A tyrosine on a helix of the target, the Tse2 ADP-ribosyltransferase toxin domain-containing protein from Pleosporales, lay where all three complementarity-determining regions (CDRs) of a 125-residue nanobody met. All structures and binding effects described here were model predictions, and experiments might show otherwise.

Target sequence: MSKFIRSFKVFPVELFRVNNGRAIRLREWAPQKTSYDIITEDGRAKAKALNPATYAAPNGASMRPNSEYKRDLIQRFRGQEVVVYSISAGTQLPDDLVLVHEYDDHYSLQAARDMPLQDLNNKITSFLERHGRVMAKETWLQAYKPAASSSGTQPVPGASNSAGGSASTQWVWDDAHKKYRYWDGQKWVFQ

Starting nanobody: QVQLVESGGGSVQAGGSLRLSCAASGTTFGSYDMGWFRQAPGKEREGVAALNIREGVTYYADSVKGRFTVSLDNAKNTVYLQMNSLKPEDTALYYCAAFRPKIRGGVWTPTNAYWGQGTQVTVSA

A model of the two together, with the target as the first chain:
Amino acid sequence: MSKFIRSFKVFPVELFRVNNGRAIRLREWAPQKTSYDIITEDGRAKAKALNPATYAAPNGASMRPNSEYKRDLIQRFRGQEVVVYSISAGTQLPDDLVLVHEYDDHYSLQAARDMPLQDLNNKITSFLERHGRVMAKETWLQAYKPAASSSGTQPVPGASNSAGGSASTQWVWDDAHKKYRYWDGQKWVFQ
Amino acid sequence: QVQLVESGGGSVQAGGSLRLSCAASGTTFGSYDMGWFRQAPGKEREGVAALNIREGVTYYADSVKGRFTVSLDNAKNTVYLQMNSLKPEDTALYYCAAFRPKIRGGVWTPTNAYWGQGTQVTVSA
Repeated sequence: MSKFIRSFKVFPVELFRVNNGRAIRLREWAPQKTSYDIITEDGRAKAKALNPATYAAPNGASMRPNSEYKRDLIQRFRGQEVVVYSISAGTQLPDDLVLVHEYDDHYSLQAARDMPLQDLNNKITSFLERHGRVMAKETWLQAYKPAASSSGTQPVPGASNSAGGSASTQWVWDDAHKKYRYWDGQKWVFQ
Repeated sequence: QVQLVESGGGSVQAGGSLRLSCAASGTTFGSYDMGWFRQAPGKEREGVAALNIREGVTYYADSVKGRFTVSLDNAKNTVYLQMNSLKPEDTALYYCAAFRPKIRGGVWTPTNAYWGQGTQVTVSA
């Protein structure tokens, strides 16, 4: 059985990564670390999503859609130069990167082939810089409003939101139905 | 399957310290937030402290902030709760959890949680 939901070469939904600084520096597992992004083998990132039955997280750069949970994580994230990268739905990944939907609303941007960790860091940084938008933490928090009540309703994308914010349709994972959905202004549309 | 085993509970006088441990097996950290919840007799289980490993974020209940510290040892696959300046109000059964939180309408709940059996902490005046 697969240990993750699905992998993508095209972003299925708008996703965000909070990061300390603009450069991606994935934290390797170590005995004394309280958080980490990846377990390497001899300094190398592994394309673990090629083997769904034995896949093990963590293995890459964490990304999540706009949600009350993601907003809370961004508010609490500490660092000297905290930024938020935004990647729009429909964005194409290069051949050597893959996006893995691991569980719920959690996605991970990973190596699609075996490579040194520093190469993965550089490739993810280049991808985010070239194909995404970057904002300071405080700018992001003003531009992206909290989601509406969780009673099955999501905010409608529209002009009433801040500039650069939630104007685009946002697909969210619906764990109860095991499908992506978005709010079209009147109803939930399932993928 | 994920299994969690708590230890380190006991009795202590107010102002004292205890360190709880939670040994995890059947998973590595990374797919779950790890945390501590507590339940006093006749009360609802409440969140005490948690680690979001992926974003590197910690959470503390207001009642324990500044006194309790959550941490982990990756080599031992173990989560800790260091409890300092203990008060009689901290008396409860403490549970370790591996969970995936959801927020809906401002309500924070653990989902898809694995729970330990609990370890008793008793703080006497």

Residues were numbered sequentially along each chain, without an antibody numbering scheme. The target tyrosine, Y69, initially formed hydrogen bonds with binder D33 and N52 and lay against binder P101 and W108. CDR2 formed salt bridges with target R64, K70 and E102, while framework N74 met the target loop spanning W29 to Y36. Each candidate carried substitutions in the binder and was compared with its parent, the best design at that point, termed the reference.

Candidate 1 carried R100->K in CDR3, where the arginine had rested against target Y103. It ranked far worse, and no reliable binding mode emerged. Because lysine kept the positive charge, the reach or flat guanidinium group of arginine probably mattered.

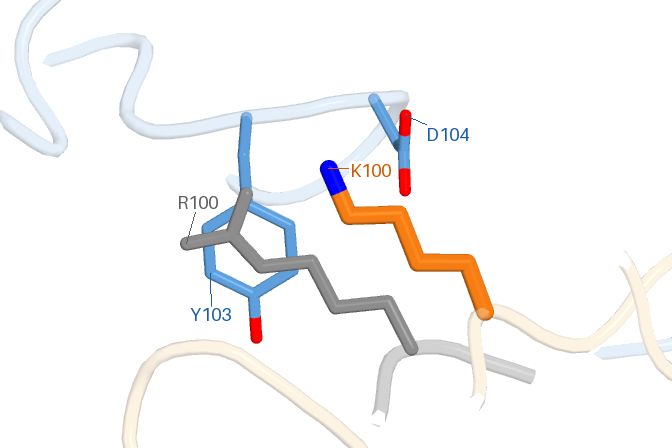
R100->K near target Y103 and D104, with the old side chain in gray, the new one in orange and target residues in blue. Throughout, dashed lines are the polar contacts of just the one model drawn; the text goes by what most predictions agree on, which may be fewer bonds.

Candidate 2 combined S31->T + R100->E + P101->I + I103->D. In CDR1, S31 had grazed target A57 and Y103, while the CDR3 residues had contacted target Y103, Y69 and E68. Predicted binding was greatly reduced, and the complex could not be modelled with confidence. New acidic groups near target D104 and E68 may have been repelled, although no substitution was isolated.

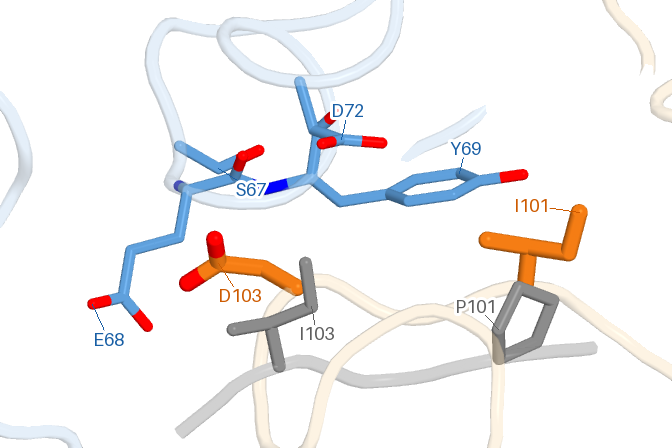
I103->D + P101->I, overlaid on the reference pose near target E68, Y69 and D72.

In candidate 3, I53->W + V57->I altered CDR2, where I53 had lain against target S35 and Y36, and V57 against target L73, R76 and F77. The predicted effect was strongly negative. The binder's placement became uncertain, possibly because the larger side chains crowded the interface.

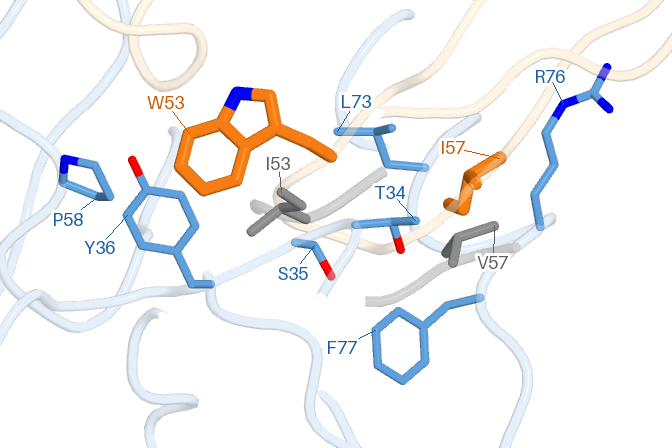
I53->W + V57->I near target S35, Y36, L73, R76 and F77.

Candidate 4 introduced I53->S + Y59->F + I103->M + R104->K. In CDR2, I53 had contacted target S35 and Y36, and Y59 had hydrogen-bonded to target D72 while touching L73 and R76. In CDR3, I103 had met target E68 and Y69, and R104 had only brushed E68. The candidate ranked better and became the reference. In a shifted pose, the S53 backbone bonded to target R27, F59 kept its packing without the hydrogen bond, and M103 additionally reached target D72. Binder Y32, E55 and R100 gained contacts with target M1, R64 and S2, respectively. The smaller serine and flexible methionine may have allowed a better fit, but their contributions could not be separated from the others.

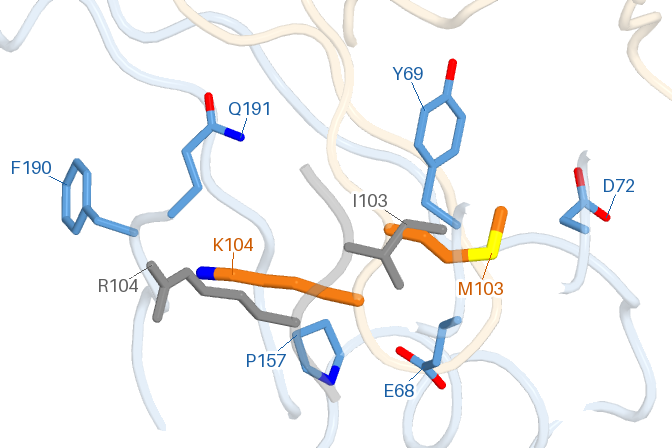
I103->M + R104->K near target E68, Y69 and D72, with the previous binder overlaid on the new pose.

Candidate 5 carried G30->K + L51->I + S53->T + R54->L across CDR1 and CDR2. G30 had skimmed target Y36 and P58, and L51 target T34. The backbones of S53 and R54 had bonded to target R27, and R54 had also engaged target P58, H106 and E102. The candidate ranked far worse and lacked a dependable pose. Leucine could not preserve the salt bridge to E102, one plausible cause among several.

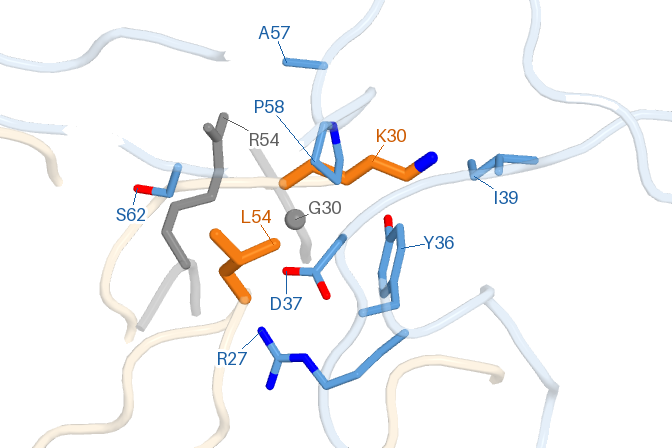
R54->L + G30->K, overlaid on the reference pose near target R27, Y36 and P58.

Candidate 6, F59->L, replaced a ring lying against target L73 and R76. Predicted binding was essentially unchanged, and the reference was kept. Leucine retained only the R76 contact, suggesting that an aromatic ring was dispensable here.

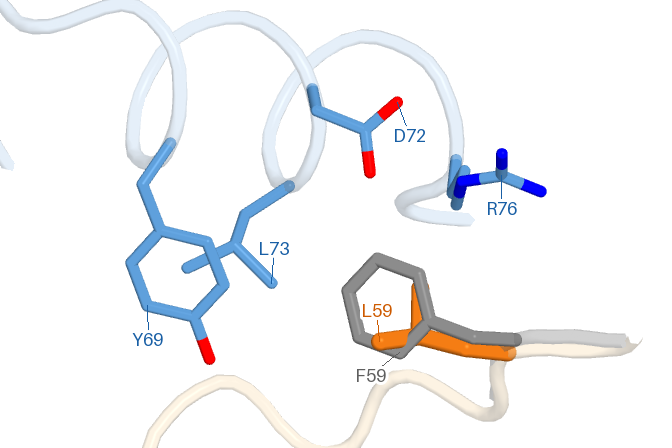
F59->L beside target D72, L73 and R76.

In candidate 7, G30->T added a side chain where glycine had made marginal contact with target Y36 and P58. The predicted effect was about neutral, and the substitution was not retained. T30 rested on P58, binder L51 met target T34, and binder R100 paired with target D104. The loss of hydrogen bonds to target H106 and E68 may have offset these gains.

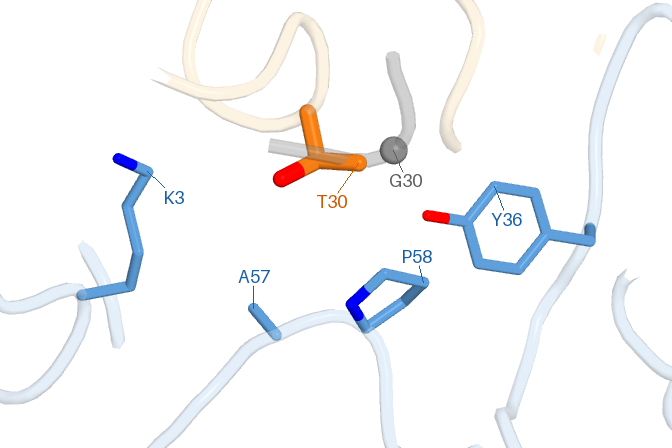
G30->T beside target Y36, A57 and P58.

Candidate 8 combined S31->R + E55->Y + R100->H + K104->Y. S31 had bonded to the backbone of target A57, and E55 in CDR2 had formed salt bridges with target R64 and K70. R100 had contacted target M1, S2 and Y103, whereas K104 had scarcely reached target E68. Predicted binding was sharply reduced, with no trustworthy arrangement of the chains. Removal of the E55 charge or of R100, already sensitive in candidate 1, could have been responsible.

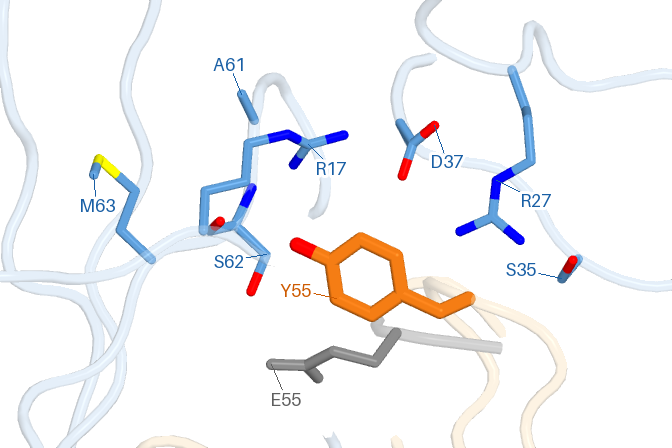
E55->Y, overlaid on the reference pose near target R27, D37 and S62.

Candidate 9 contained F29->Y + D33->S + N52->R + G106->K. D33 in CDR1 and N52 in CDR2 had hydrogen-bonded to target Y69, the G106 backbone had bonded to target E68, and F29 had lightly touched target Y36. It ranked far worse and could not be placed reliably. Disruption of the polar contacts around Y69 was a reasonable, though unproven, explanation.

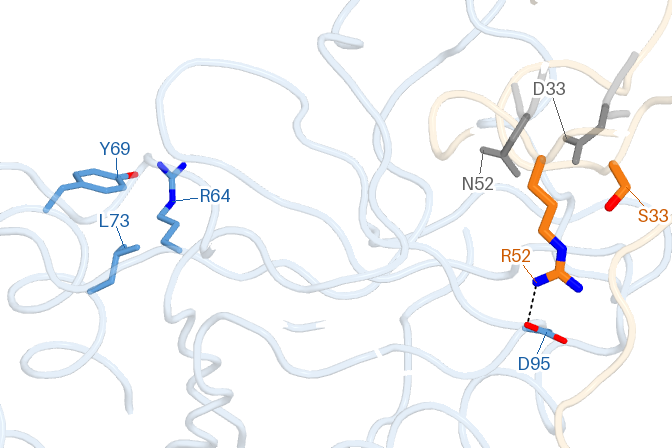
N52->R + D33->S near target R64, Y69 and L73.

Candidate 10 paired R54->K + F59->Y. R54 had engaged target R27, P58, E102 and H106, and F59 had lain against target L73 and R76. The predicted effect was negative. Y59 regained its hydrogen bond to target D72. K54 kept the E102 salt bridge and touched target Y103, but lost the P58 contact and the hydrogen bond to H106. Lysine may thus have been an incomplete replacement for arginine, although it was not examined alone.

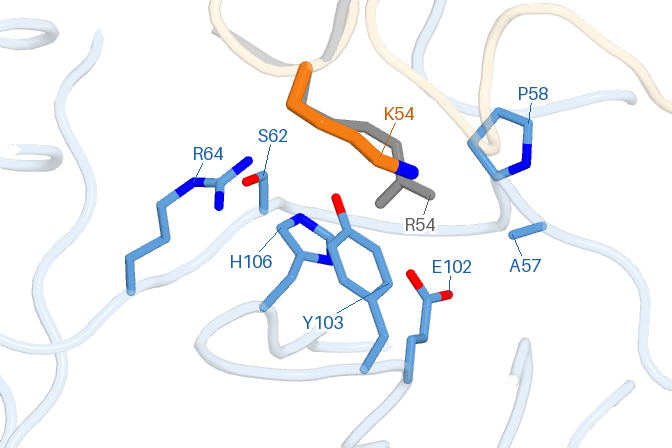
R54->K among target P58, E102, Y103 and H106.

Candidate 11 carried Y32->H + P101->T, at a CDR1 residue touching target M1 and a CDR3 residue touching target Y69. Predicted binding was improved, and both substitutions entered the reference. Each new residue kept the same partner, while binder W108 gained contact with target L73 and binder G105 lost its backbone bond to target E68. These small changes did not clearly explain the gain.

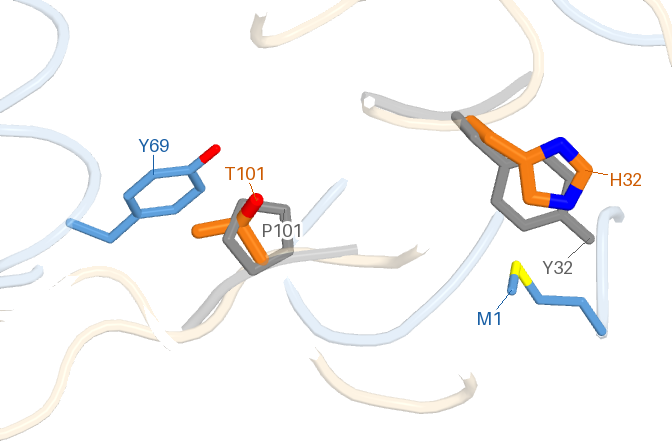
P101->T + Y32->H beside target Y69 and M1.

Candidate 12 introduced H32->Y + N52->D + S53->P + G105->N. H32 had contacted target M1, and N52 target Y69 and L73. S53 had been in glancing contact with target S35 and Y36, as had G105 with target E68. The predicted effect was strongly negative, leaving the binding mode unresolved. Proline may have distorted CDR2, or a charge beside L73 may have been poorly tolerated.

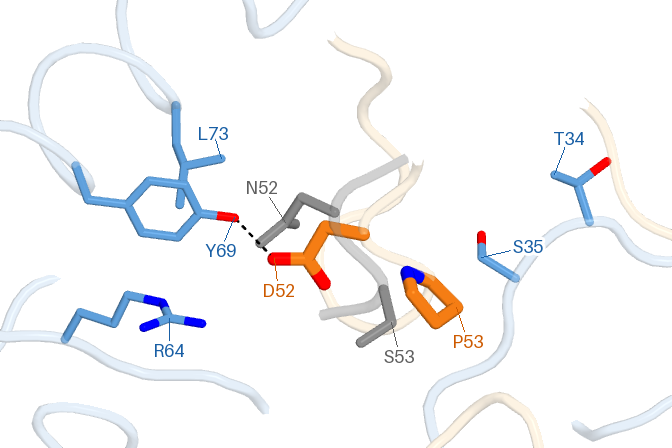
S53->P + N52->D near target T34, S35, Y69 and L73.

In candidate 13, G30->S + S31->I changed a glycine at the fringe of target Y36 and P58 and a serine with no persistent target contact. It ranked far worse and gave no convincing pose. Lost contacts could hardly account for this, and an altered CDR1 conformation was one possibility.

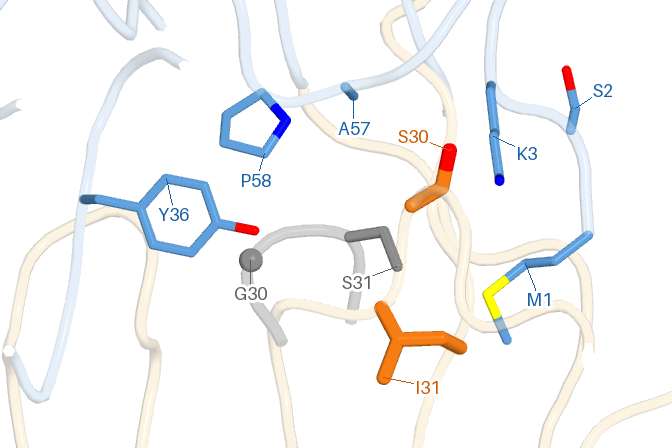
G30->S + S31->I, overlaid on the reference pose near target Y36, A57 and P58.

Candidate 14 carried V57->I alone, on the patch formed by target L73, R76 and F77. Predicted binding was reduced. Isoleucine touched the same residues, but framework N74 lost its hydrogen bond to the backbone of target A30. The extra carbon may have nudged the binder away from a close fit.

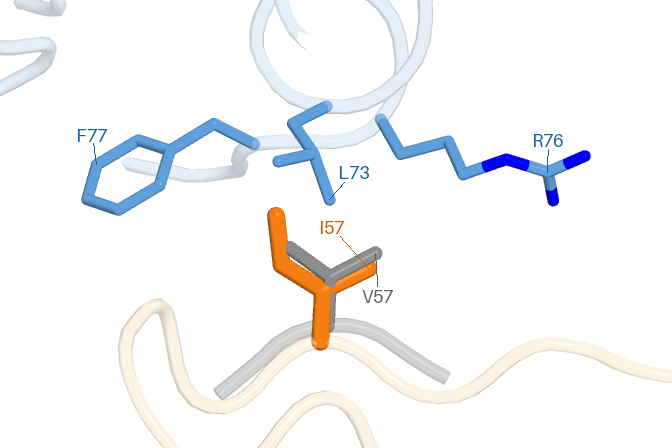
V57->I against target L73, R76 and F77.

Candidate 15 combined S31->R + S53->A + A98->P + W108->A. The first three positions had made little target contact, whereas W108 in CDR3 had covered target Y69 and L73 and hydrogen-bonded to D72. The candidate ranked far worse, with no well-defined complex. Removal of the indole was a likely contributor, although proline at the base of CDR3 or the other substitutions could also have interfered.

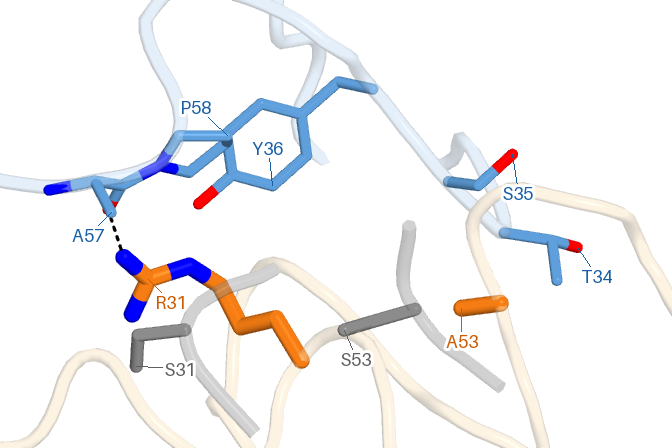
S53->A + S31->R near target S35, Y36, A57 and P58.

Candidate 16, G30->W, again replaced the glycine that had skimmed target Y36 and P58. The predicted effect was positive, making this the reference. W30 lay against target A57 and E102, and binder S31, S53 and E55 gained contacts with target Y103, the T34 backbone and S62, respectively. The broad indole probably covered surface that threonine had been too small to reach.

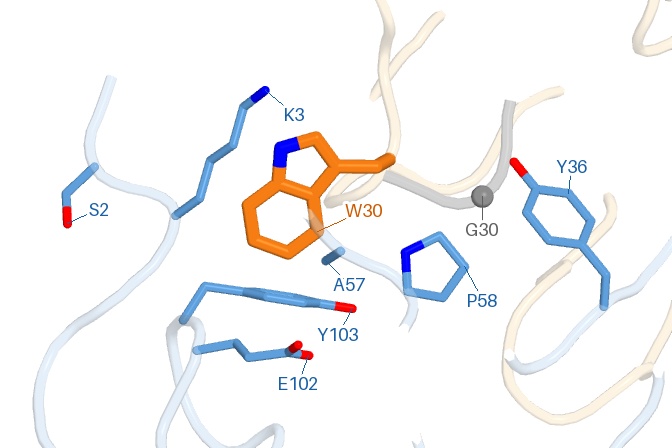
G30->W near target A57, P58, E102 and Y103.

Candidate 17, D33->T, replaced the aspartate that had hydrogen-bonded to target Y69. Predicted binding was greatly reduced, and the binder had no reliable placement. The carboxylate probably accepted a bond from the tyrosine hydroxyl in a way that a short, neutral side chain could not, consistent with serine in candidate 9.

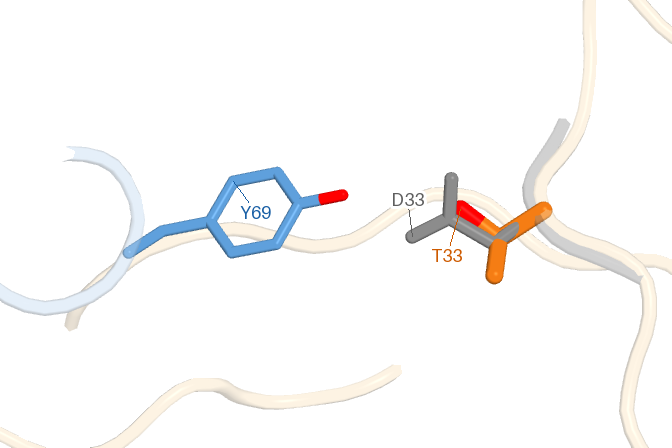
D33->T, overlaid on the reference pose beside target Y69.

Candidate 16 was the best design overall, ranking far better than the starting nanobody and having a confidently predicted interface. It carried G30->W + Y32->H + I53->S + Y59->F + P101->T + I103->M + R104->K.

Final sequence: QVQLVESGGGSVQAGGSLRLSCAASGTTFWSHDMGWFRQAPGKEREGVAALNSREGVTFYADSVKGRFTVSLDNAKNTVYLQMNSLKPEDTALYYCAAFRTKMKGGVWTPTNAYWGQGTQVTVSA

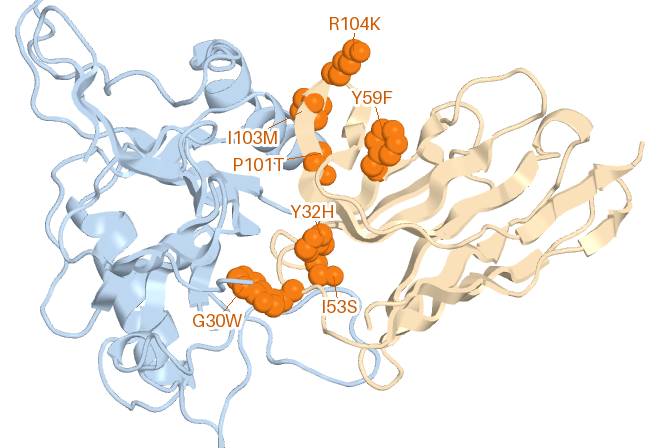
The final complex, with the target in pale blue, the binder in pale orange and side chains differing from the start as orange spheres.

Taken together, the predictions favored a binder that surrounded target Y69 with hydrogen-bonding partners, D33 and N52, and with packing from T101, M103 and W108. They favored arginine at binder positions 54 and 100, facing target E102 and D104, and a large aromatic residue at position 30. Binder E55 supplied an acidic partner for target R64, and framework N74, never varied, bonded to the backbone of the target loop around P31. Compact valine suited binder position 57, position 59 accepted phenylalanine or leucine, and a small serine fitted at 53. Evidence from single substitutions covered only positions 30, 33, 57, 59 and 100. The clearest changes to avoid were D33->T, R100->K and V57->I, showing that even similar size or chemistry did not ensure that predicted binding was preserved.